The target is an antitoxin VbhA domain-containing protein from Eubacteriales, possibly just one domain of it. Its site is a mostly helical surface of alanines, isoleucines and methionines, with a lysine, an arginine and a few other polar residues.

Target sequence: MIGISQNTKLEIAVEIMAAKIAKTSKEGYTINDEKMQQLIKERNEMYIGNEDIINKIIKEYGSEIKRDYNNI

Starting minibinder, 81 residues: SKEEKENVIGMIVDIISYMAGRQKVSPKNADEIREIEKELENLSVEMLVKFYKELDKFDELSIEEIISSLKSALEELLAQQ

Predicted complex (target, then binder):
Amino acid sequence: MIGISQNTKLEIAVEIMAAKIAKTSKEGYTINDEKMQQLIKERNEMYIGNEDIINKIIKEYGSEIKRDYNNI
Amino acid sequence: SKEEKENVIGMIVDIISYMAGRQKVSPKNADEIREIEKELENLSVEMLVKFYKELDKFDELSIEEIISSLKSALEELLAQQ
């Protein structure tokens, strides 16, 4: 592949965000917690096409999920 | 509120998507999950929070067990409201 399209980036970000929200829920955070509220705000920005948020999700949360997966 | 409800539903949808993505999901399974998620709109915010708390119990189940458990939880909570 010469490059990654914005639609492919969105599909990747959606998967990463779902994993991040699921992991955060498993850690005991609820809808009332600021950490979960922030993730939901970023999720909403991702779905409306905010490219900066999409890139942040992939870069920051993608790395974090990989590290946690390796520790299992 | 409407926003609060939408946020809780979004969180639930993502958790279900994560659990299902760790398994092989047939088109039939995907349709069943979509129908369950559609019915979440019929629950109050209070019941959605209760539904959300049940999801921790489903992480190690097969896809068929997850779907069955989601349906049972949904029906139980609908009956309570």

The binder's first helix lies against target Ala18, Ile21, Ala22, Ile31, Met36, Ile40 and Arg43, while its third helix meets target Ser25, Lys26 and the neighboring loop. Every structure here is predicted and every outcome is inferred from those predictions, with nothing measured. Each trial modifies the best design so far, the incumbent.

Trial 1 puts tryptophan in place of Val8 and tyrosine in place of Met11, and predicted binding suffers badly. Both original residues sit on the first helix and touch target Ile31, with the methionine also reaching target Met36. The variant has no reliable docked position. Two aromatic rings may be too bulky here, but their effects cannot be separated.

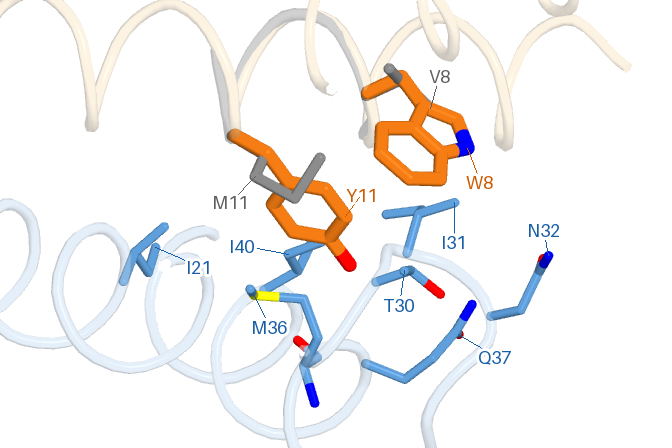
Tryptophan in place of Val8 and tyrosine in place of Met11, overlaid on the earlier pose near target Ile31 and Met36, with old side chains gray, new ones orange and target residues blue. The close-ups each come from a single predicted structure, whose polar contacts are dashed; a bond that most other predictions lack is treated as absent in the text.

Trial 2 tries glutamine in place of Gly10. Judged against the incumbent, its modelled hold is far looser. The glycine, on the first helix, only grazes target Arg43, and the variant cannot be placed with confidence. A side chain here plausibly crowds the arginine.

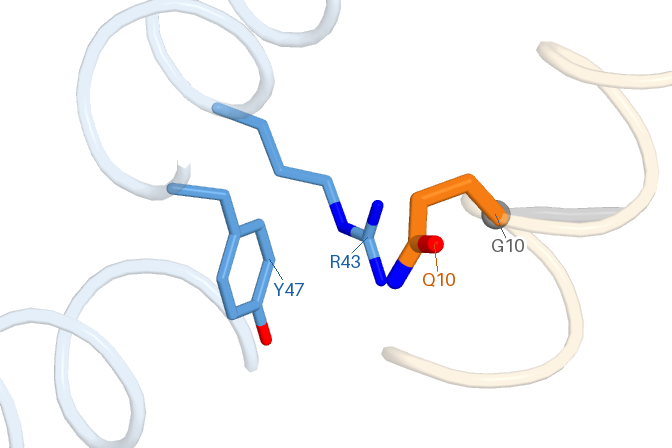
Glutamine in place of Gly10, overlaid on the earlier pose beside target Arg43 and Tyr47.

In trial 3, serine in place of Asp14 seems unfavorable to predicted binding. This first-helix aspartate rests against target Ala18 and Ile21 and forms a salt bridge with target Arg43. Serine's contacts are uncertain, but it is shorter and uncharged, so losing the bridge is a likely cost.

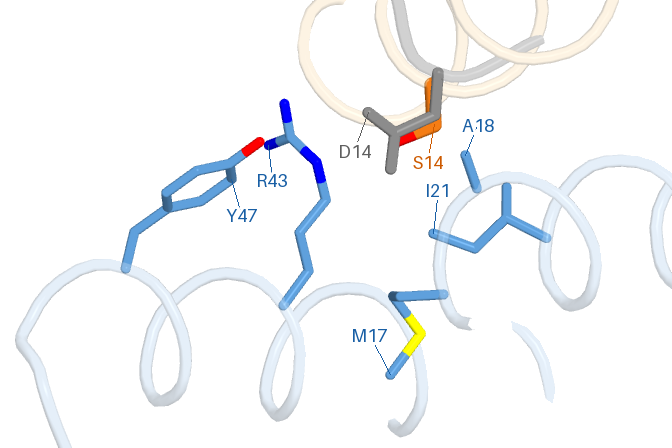
Serine in place of Asp14, with target Ala18, Ile21 and Arg43.

With phenylalanine in place of Asn7, trial 4 is predicted to perform much worse than the incumbent. The asparagine lies against target Ile40 from early in the first helix. A ring might look a good partner for isoleucine, yet no dependable complex emerges, perhaps because this position needs something small and polar.

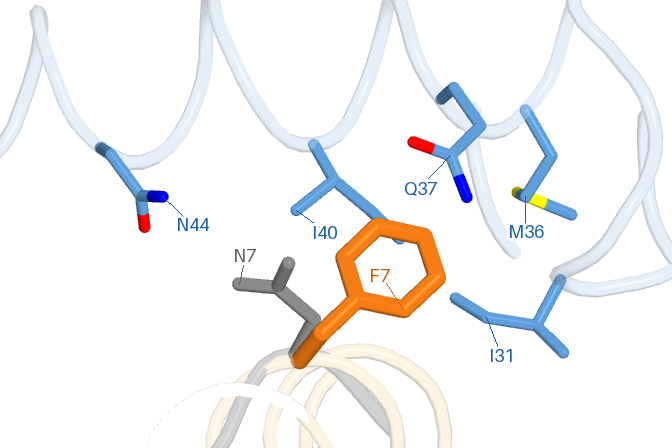
Phenylalanine in place of Asn7, overlaid on the earlier pose near target Ile40 and Asn44.

Trial 5 has leucine in place of Asp14, and the computed effect is strongly unfavorable. Leucine is close to aspartate in size and could suit target Ala18 and Ile21, but offers no charge to target Arg43. The binding geometry is unresolved, though the result suggests that filling the space is not enough.

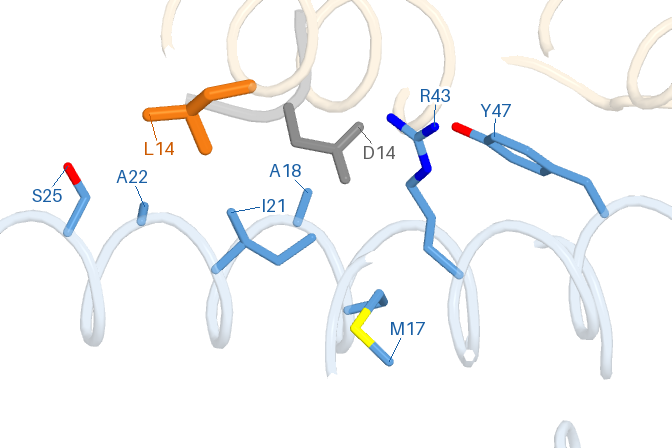
Leucine in place of Asp14, among target Ala18, Ile21 and Arg43.

As for trial 6, proline in place of Asp56, predicted binding improves. Old and new residues alike only brush target Ser25 and Lys26 from the third helix. Elsewhere, binder Met11 gains target Ile40 and binder Ile15 gains target Ile21, while binder Tyr52 leaves target Thr30. Local contacts do not explain the gain, though proline's constrained backbone may adjust how the helices sit. This variant becomes the incumbent.

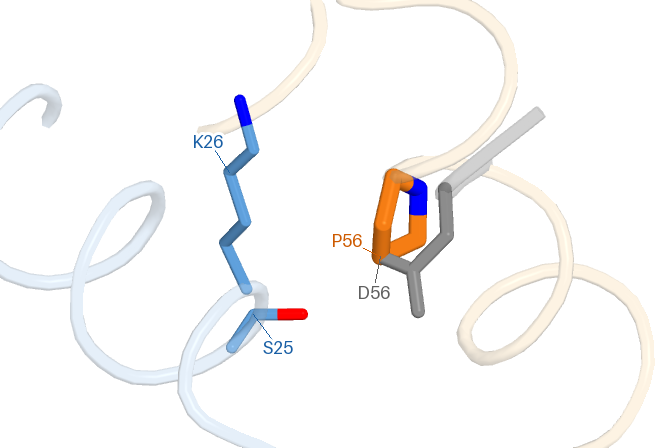
Proline in place of Asp56, beside target Ser25 and Lys26.

Trial 7 puts leucine in place of Met11, and compared with the incumbent its predicted hold is far firmer. Leucine keeps methionine's contacts with target Ile21, Met36 and Ile40 but drops target Ile31. Binder Tyr52 now lies against target Thr30 and Met36 and gives up its hydrogen bond to target Ser25. Compact and less flexible, leucine probably fits this hydrophobic patch at a lower cost in ordering. It is carried forward with Pro56.

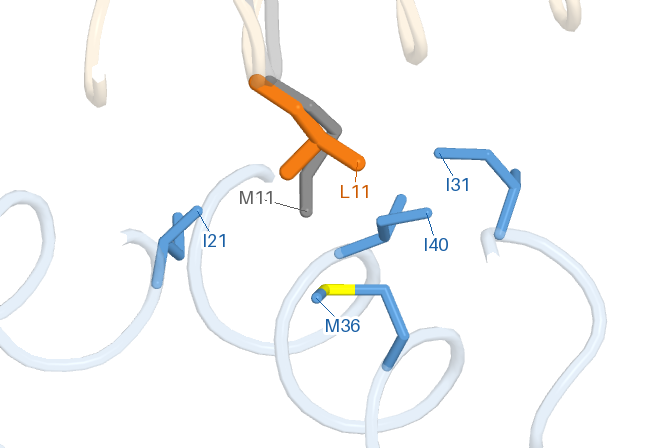
Leucine in place of Met11, with target Ile21, Ile31, Met36 and Ile40.

In trial 8, isoleucine in place of Asp14 appears highly unfavorable to modelled binding. The incumbent still pairs its aspartate with target Arg43, and the variant yields no trustworthy arrangement. As with leucine at this position, the missing charge is the likely trouble.

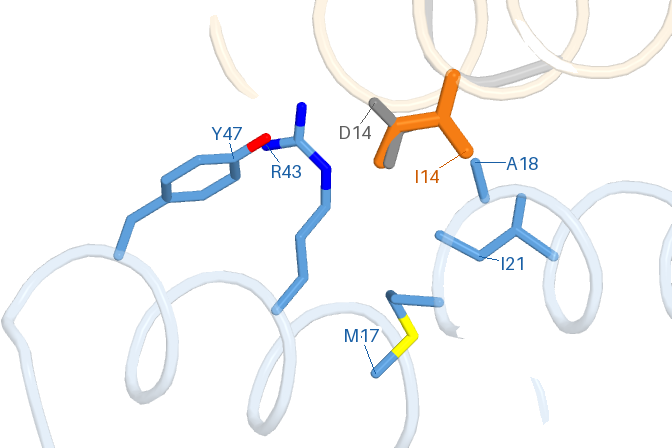
Isoleucine in place of Asp14, overlaid on the earlier pose near target Ala18, Ile21 and Arg43.

With alanine in place of Ile15, trial 9 is expected to bind much worse than the incumbent. The isoleucine covers target Ile21 and Ala22 from the first helix. The variant's placement is uncertain, but a lone methyl group would presumably leave a gap.

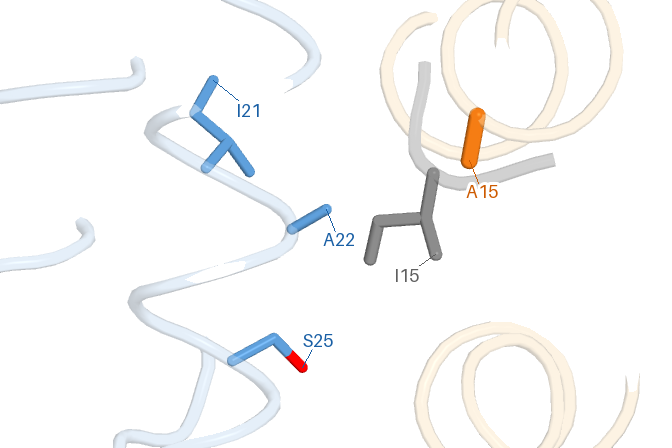
Alanine in place of Ile15, facing target Ile21, Ala22 and Ser25.

Trial 10 has phenylalanine in place of Val8, with a strongly unfavorable predicted effect. In the incumbent the valine only skims target Ile31, yet enlarging it leaves no convincing complex. This suggests that an aromatic ring at position 8 could have contributed to the result of trial 1.

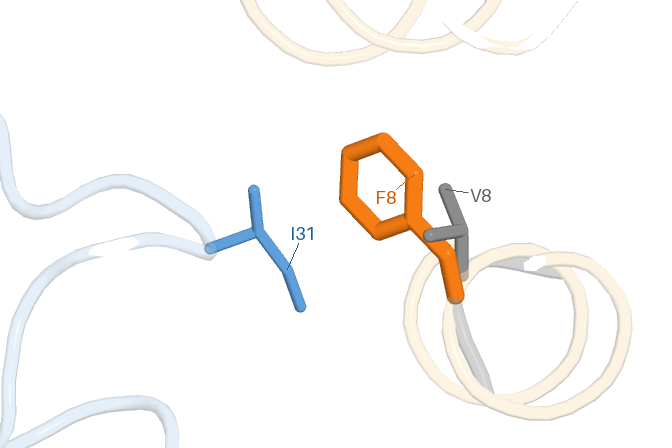
Phenylalanine in place of Val8, next to target Ile31.

When trial 11 combines tyrosine in place of Leu11 with methionine in place of Asp14, computed binding suffers severely. The pair removes both the leucine nestled against target Ile21, Met36 and Ile40 and the charged partner of target Arg43. No new contacts can be trusted, and the blame cannot be divided between the substitutions.

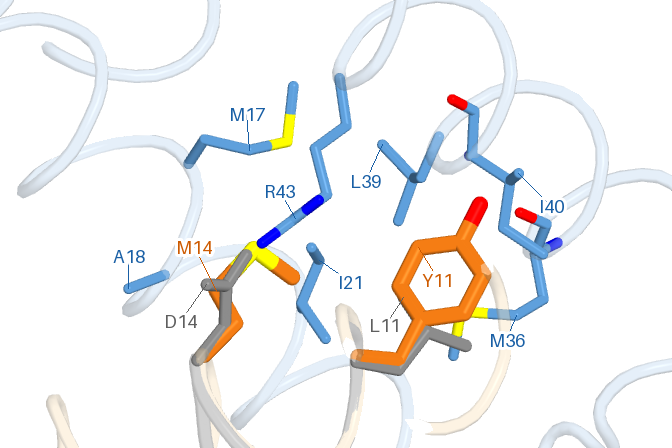
Tyrosine in place of Leu11 and methionine in place of Asp14, overlaid on the earlier pose near target Ile21, Met36, Ile40 and Arg43.

Trial 12 tries methionine in place of Ile15. Set against the incumbent, its predicted grip is far looser. Methionine is hydrophobic too, but finds no well-defined seat on target Ile21 and Ala22. Taken with the alanine result, this hints that isoleucine's branched shape matters.

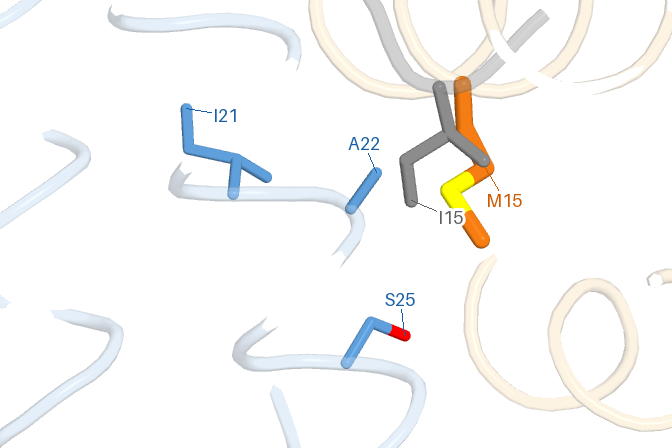
Methionine in place of Ile15, with target Ile21, Ala22 and Ser25.

In trial 13, leucine in place of Asn7 looks very unfavorable to predicted binding. In the current incumbent, the asparagine touches target Ile40 and also hydrogen-bonds to target Asn44. The variant has no reliable pose, but neither a leucine nor a phenylalanine side chain can make that bond, which may explain both results.

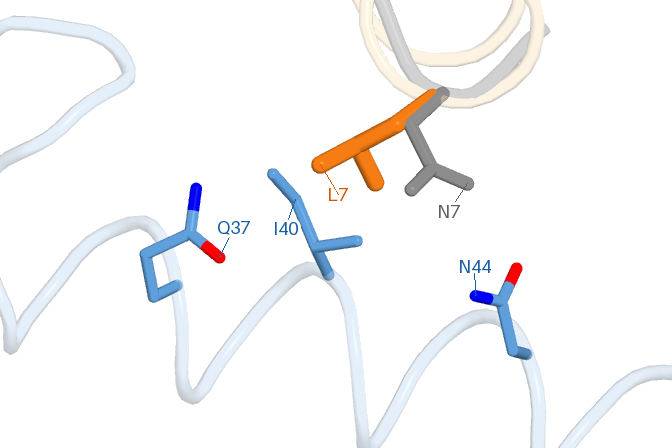
Leucine in place of Asn7, overlaid on the earlier pose near target Gln37, Ile40 and Asn44.

Trial 14 repeats leucine in place of Asp14, now alongside binder Leu11 and Pro56, and is modelled as performing far worse than the incumbent. Again the docking is uncertain. The gains elsewhere apparently cannot make up for the salt bridge to target Arg43.

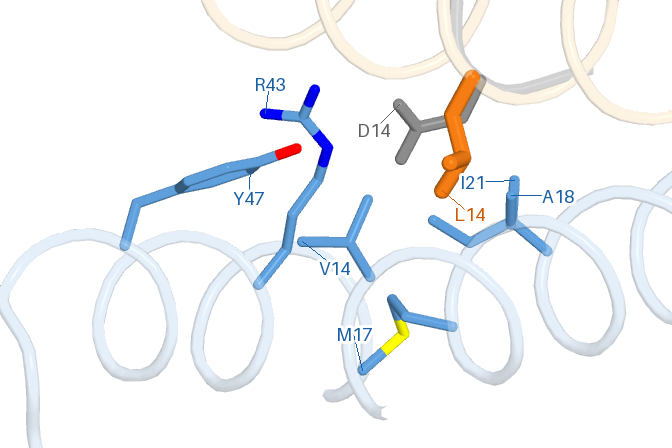
Leucine in place of Asp14, overlaid on the earlier pose among target Met17, Ala18, Ile21 and Arg43.

For trial 15, alanine in place of Asp14, the computed effect is strongly unfavorable. Here the contacts are readable: alanine still touches target Ala18 and Ile21 but loses target Arg43. Also gone are the hydrogen bonds from the binder's Gly10 backbone to that arginine and from binder Asn7 to target Asn44. Binder Leu11 picks up target Ile31, while binder Tyr52 leaves target Thr30. The aspartate may therefore steady a wider polar network by holding the arginine in position.

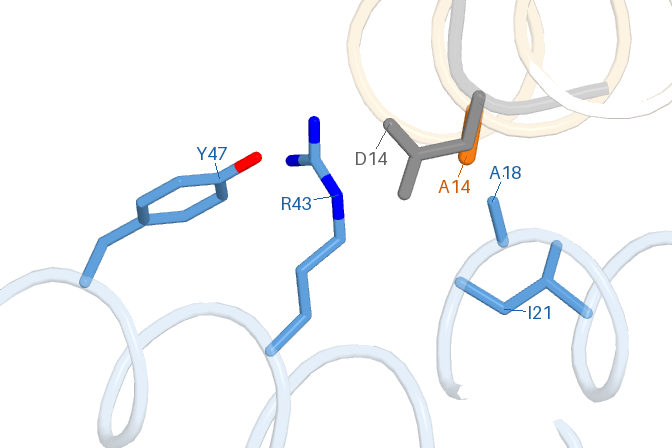
Alanine in place of Asp14, with target Ala18, Ile21, Arg43 and Tyr47.

Trial 16 brings proline in place of Asp59 and tryptophan in place of Glu60, and predicted binding suffers greatly. The third-helix aspartate forms a salt bridge with target Lys26, which the glutamate just reaches from the following loop. The variant cannot be positioned reliably. Lost negative charge, a distorted helix or tryptophan's bulk could each contribute.

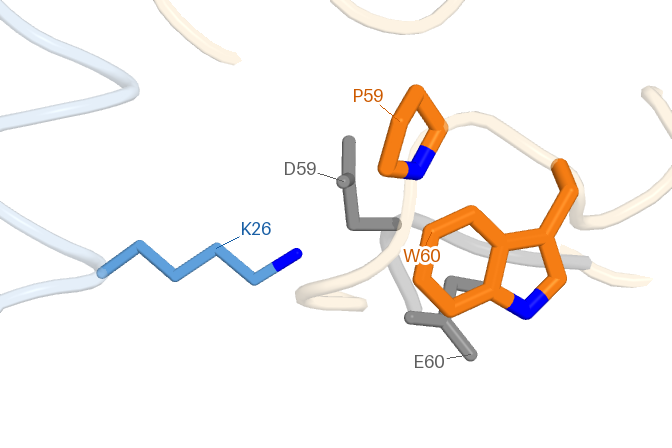
Proline in place of Asp59 and tryptophan in place of Glu60, overlaid on the earlier pose beside target Lys26.

Trial 17 puts glutamine in place of Ile15. Relative to the incumbent, its modelled hold is much looser. No credible arrangement replaces the packing against target Ile21 and Ala22. Glutamine lacks isoleucine's shape, and its amide would probably be costly to bury on a nonpolar surface.

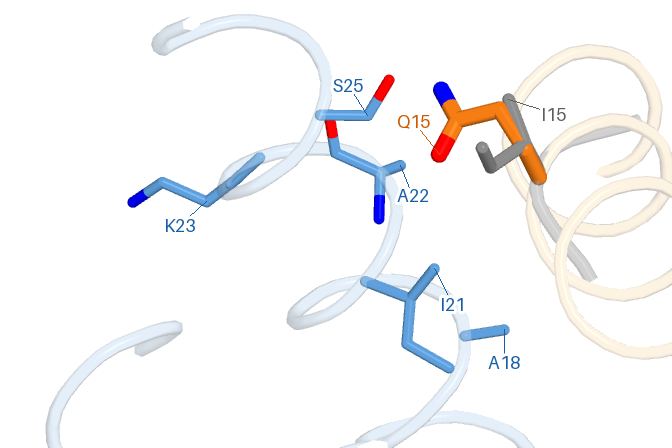
Glutamine in place of Ile15, overlaid on the earlier pose near target Ile21, Ala22 and Ser25.

In trial 18, phenylalanine in place of Tyr18 seems highly unfavorable to computed binding. This first-helix ring stays on target Ala19 and Ala22 and adds target Ala18 and Tyr69, while binder Asn7 loses its hydrogen bond to target Asn44. The contacts do not readily explain so large a penalty for removing a hydroxyl.

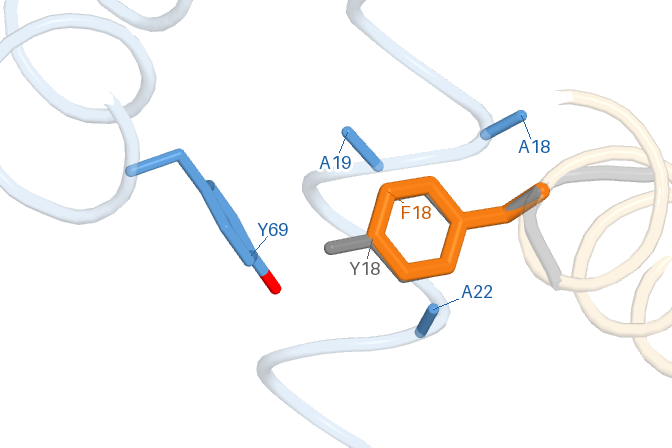
Phenylalanine in place of Tyr18, with target Ala18, Ala19, Ala22 and Tyr69.

With serine in place of Tyr52 and methionine in place of Asp59, trial 19 is predicted to perform better than the incumbent. The tyrosine lies across target Ser25, Thr30, Ile31 and Met36 and hydrogen-bonds to the backbone of target Tyr29, whereas serine hardly reaches target Ser25. Methionine exchanges the salt bridge for packing against target Ala22 and Lys26. Binder Lys53 settles onto target Thr30, binder Pro56 onto target Ser25, and binder Leu11 trades target Ile21 for Ile31. The third helix may seat better, though neither substitution can be credited alone. Both are kept.

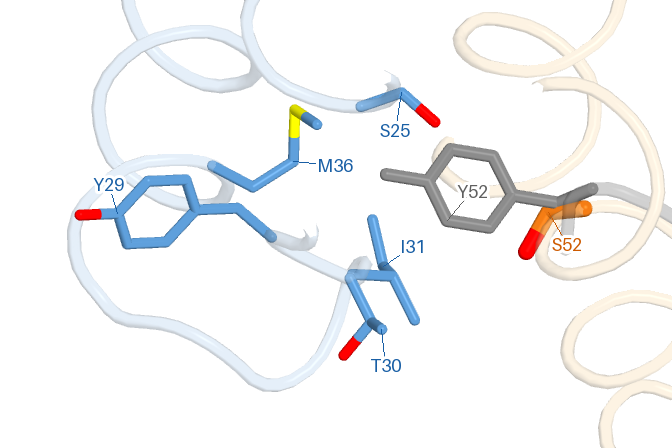
Serine in place of Tyr52, near target Ser25, Tyr29, Thr30, Ile31 and Met36.

The best design of the series carries Leu11, Ser52, Pro56 and Met59. It is predicted to bind far better than the start, with a confidently modelled interface.

Final sequence: SKEEKENVIGLIVDIISYMAGRQKVSPKNADEIREIEKELENLSVEMLVKFSKELPKFMELSIEEIISSLKSALEELLAQQ

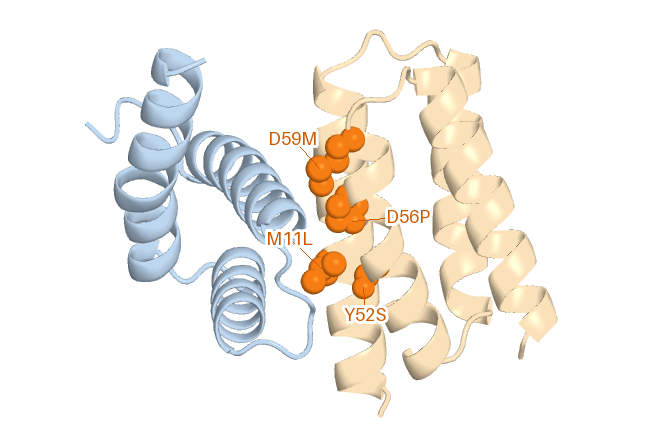
The whole final complex, with the target pale blue, the binder pale orange and side chains that differ from the start as orange spheres.

For this target, the predictions favor a first helix that combines closely fitted hydrophobic residues with specific polar ones. Binder Leu11 fills the patch at target Ile31, Met36 and Ile40, binder Ile15 covers target Ile21 and Ala22, and binder Tyr18 lies over target Ala19 and Ala22. Binder Asp14 supplies a negative charge for target Arg43, the backbone of binder Gly10 hydrogen-bonds to the same arginine, and binder Asn7 offers an amide to target Asn44. On the third helix, they favor Pro56 against target Ser25 and Lys26, and a small Ser52 together with a nonpolar Met59, with binder Glu60 in the loop providing the salt bridge to that lysine.

On the binder, the predictions argue against uncharged replacements for Asp14, hydrophobic residues at position 7, an aromatic ring at position 8, a long side chain at position 10, smaller, more flexible or polar replacements for Ile15, and removing the hydroxyl of Tyr18.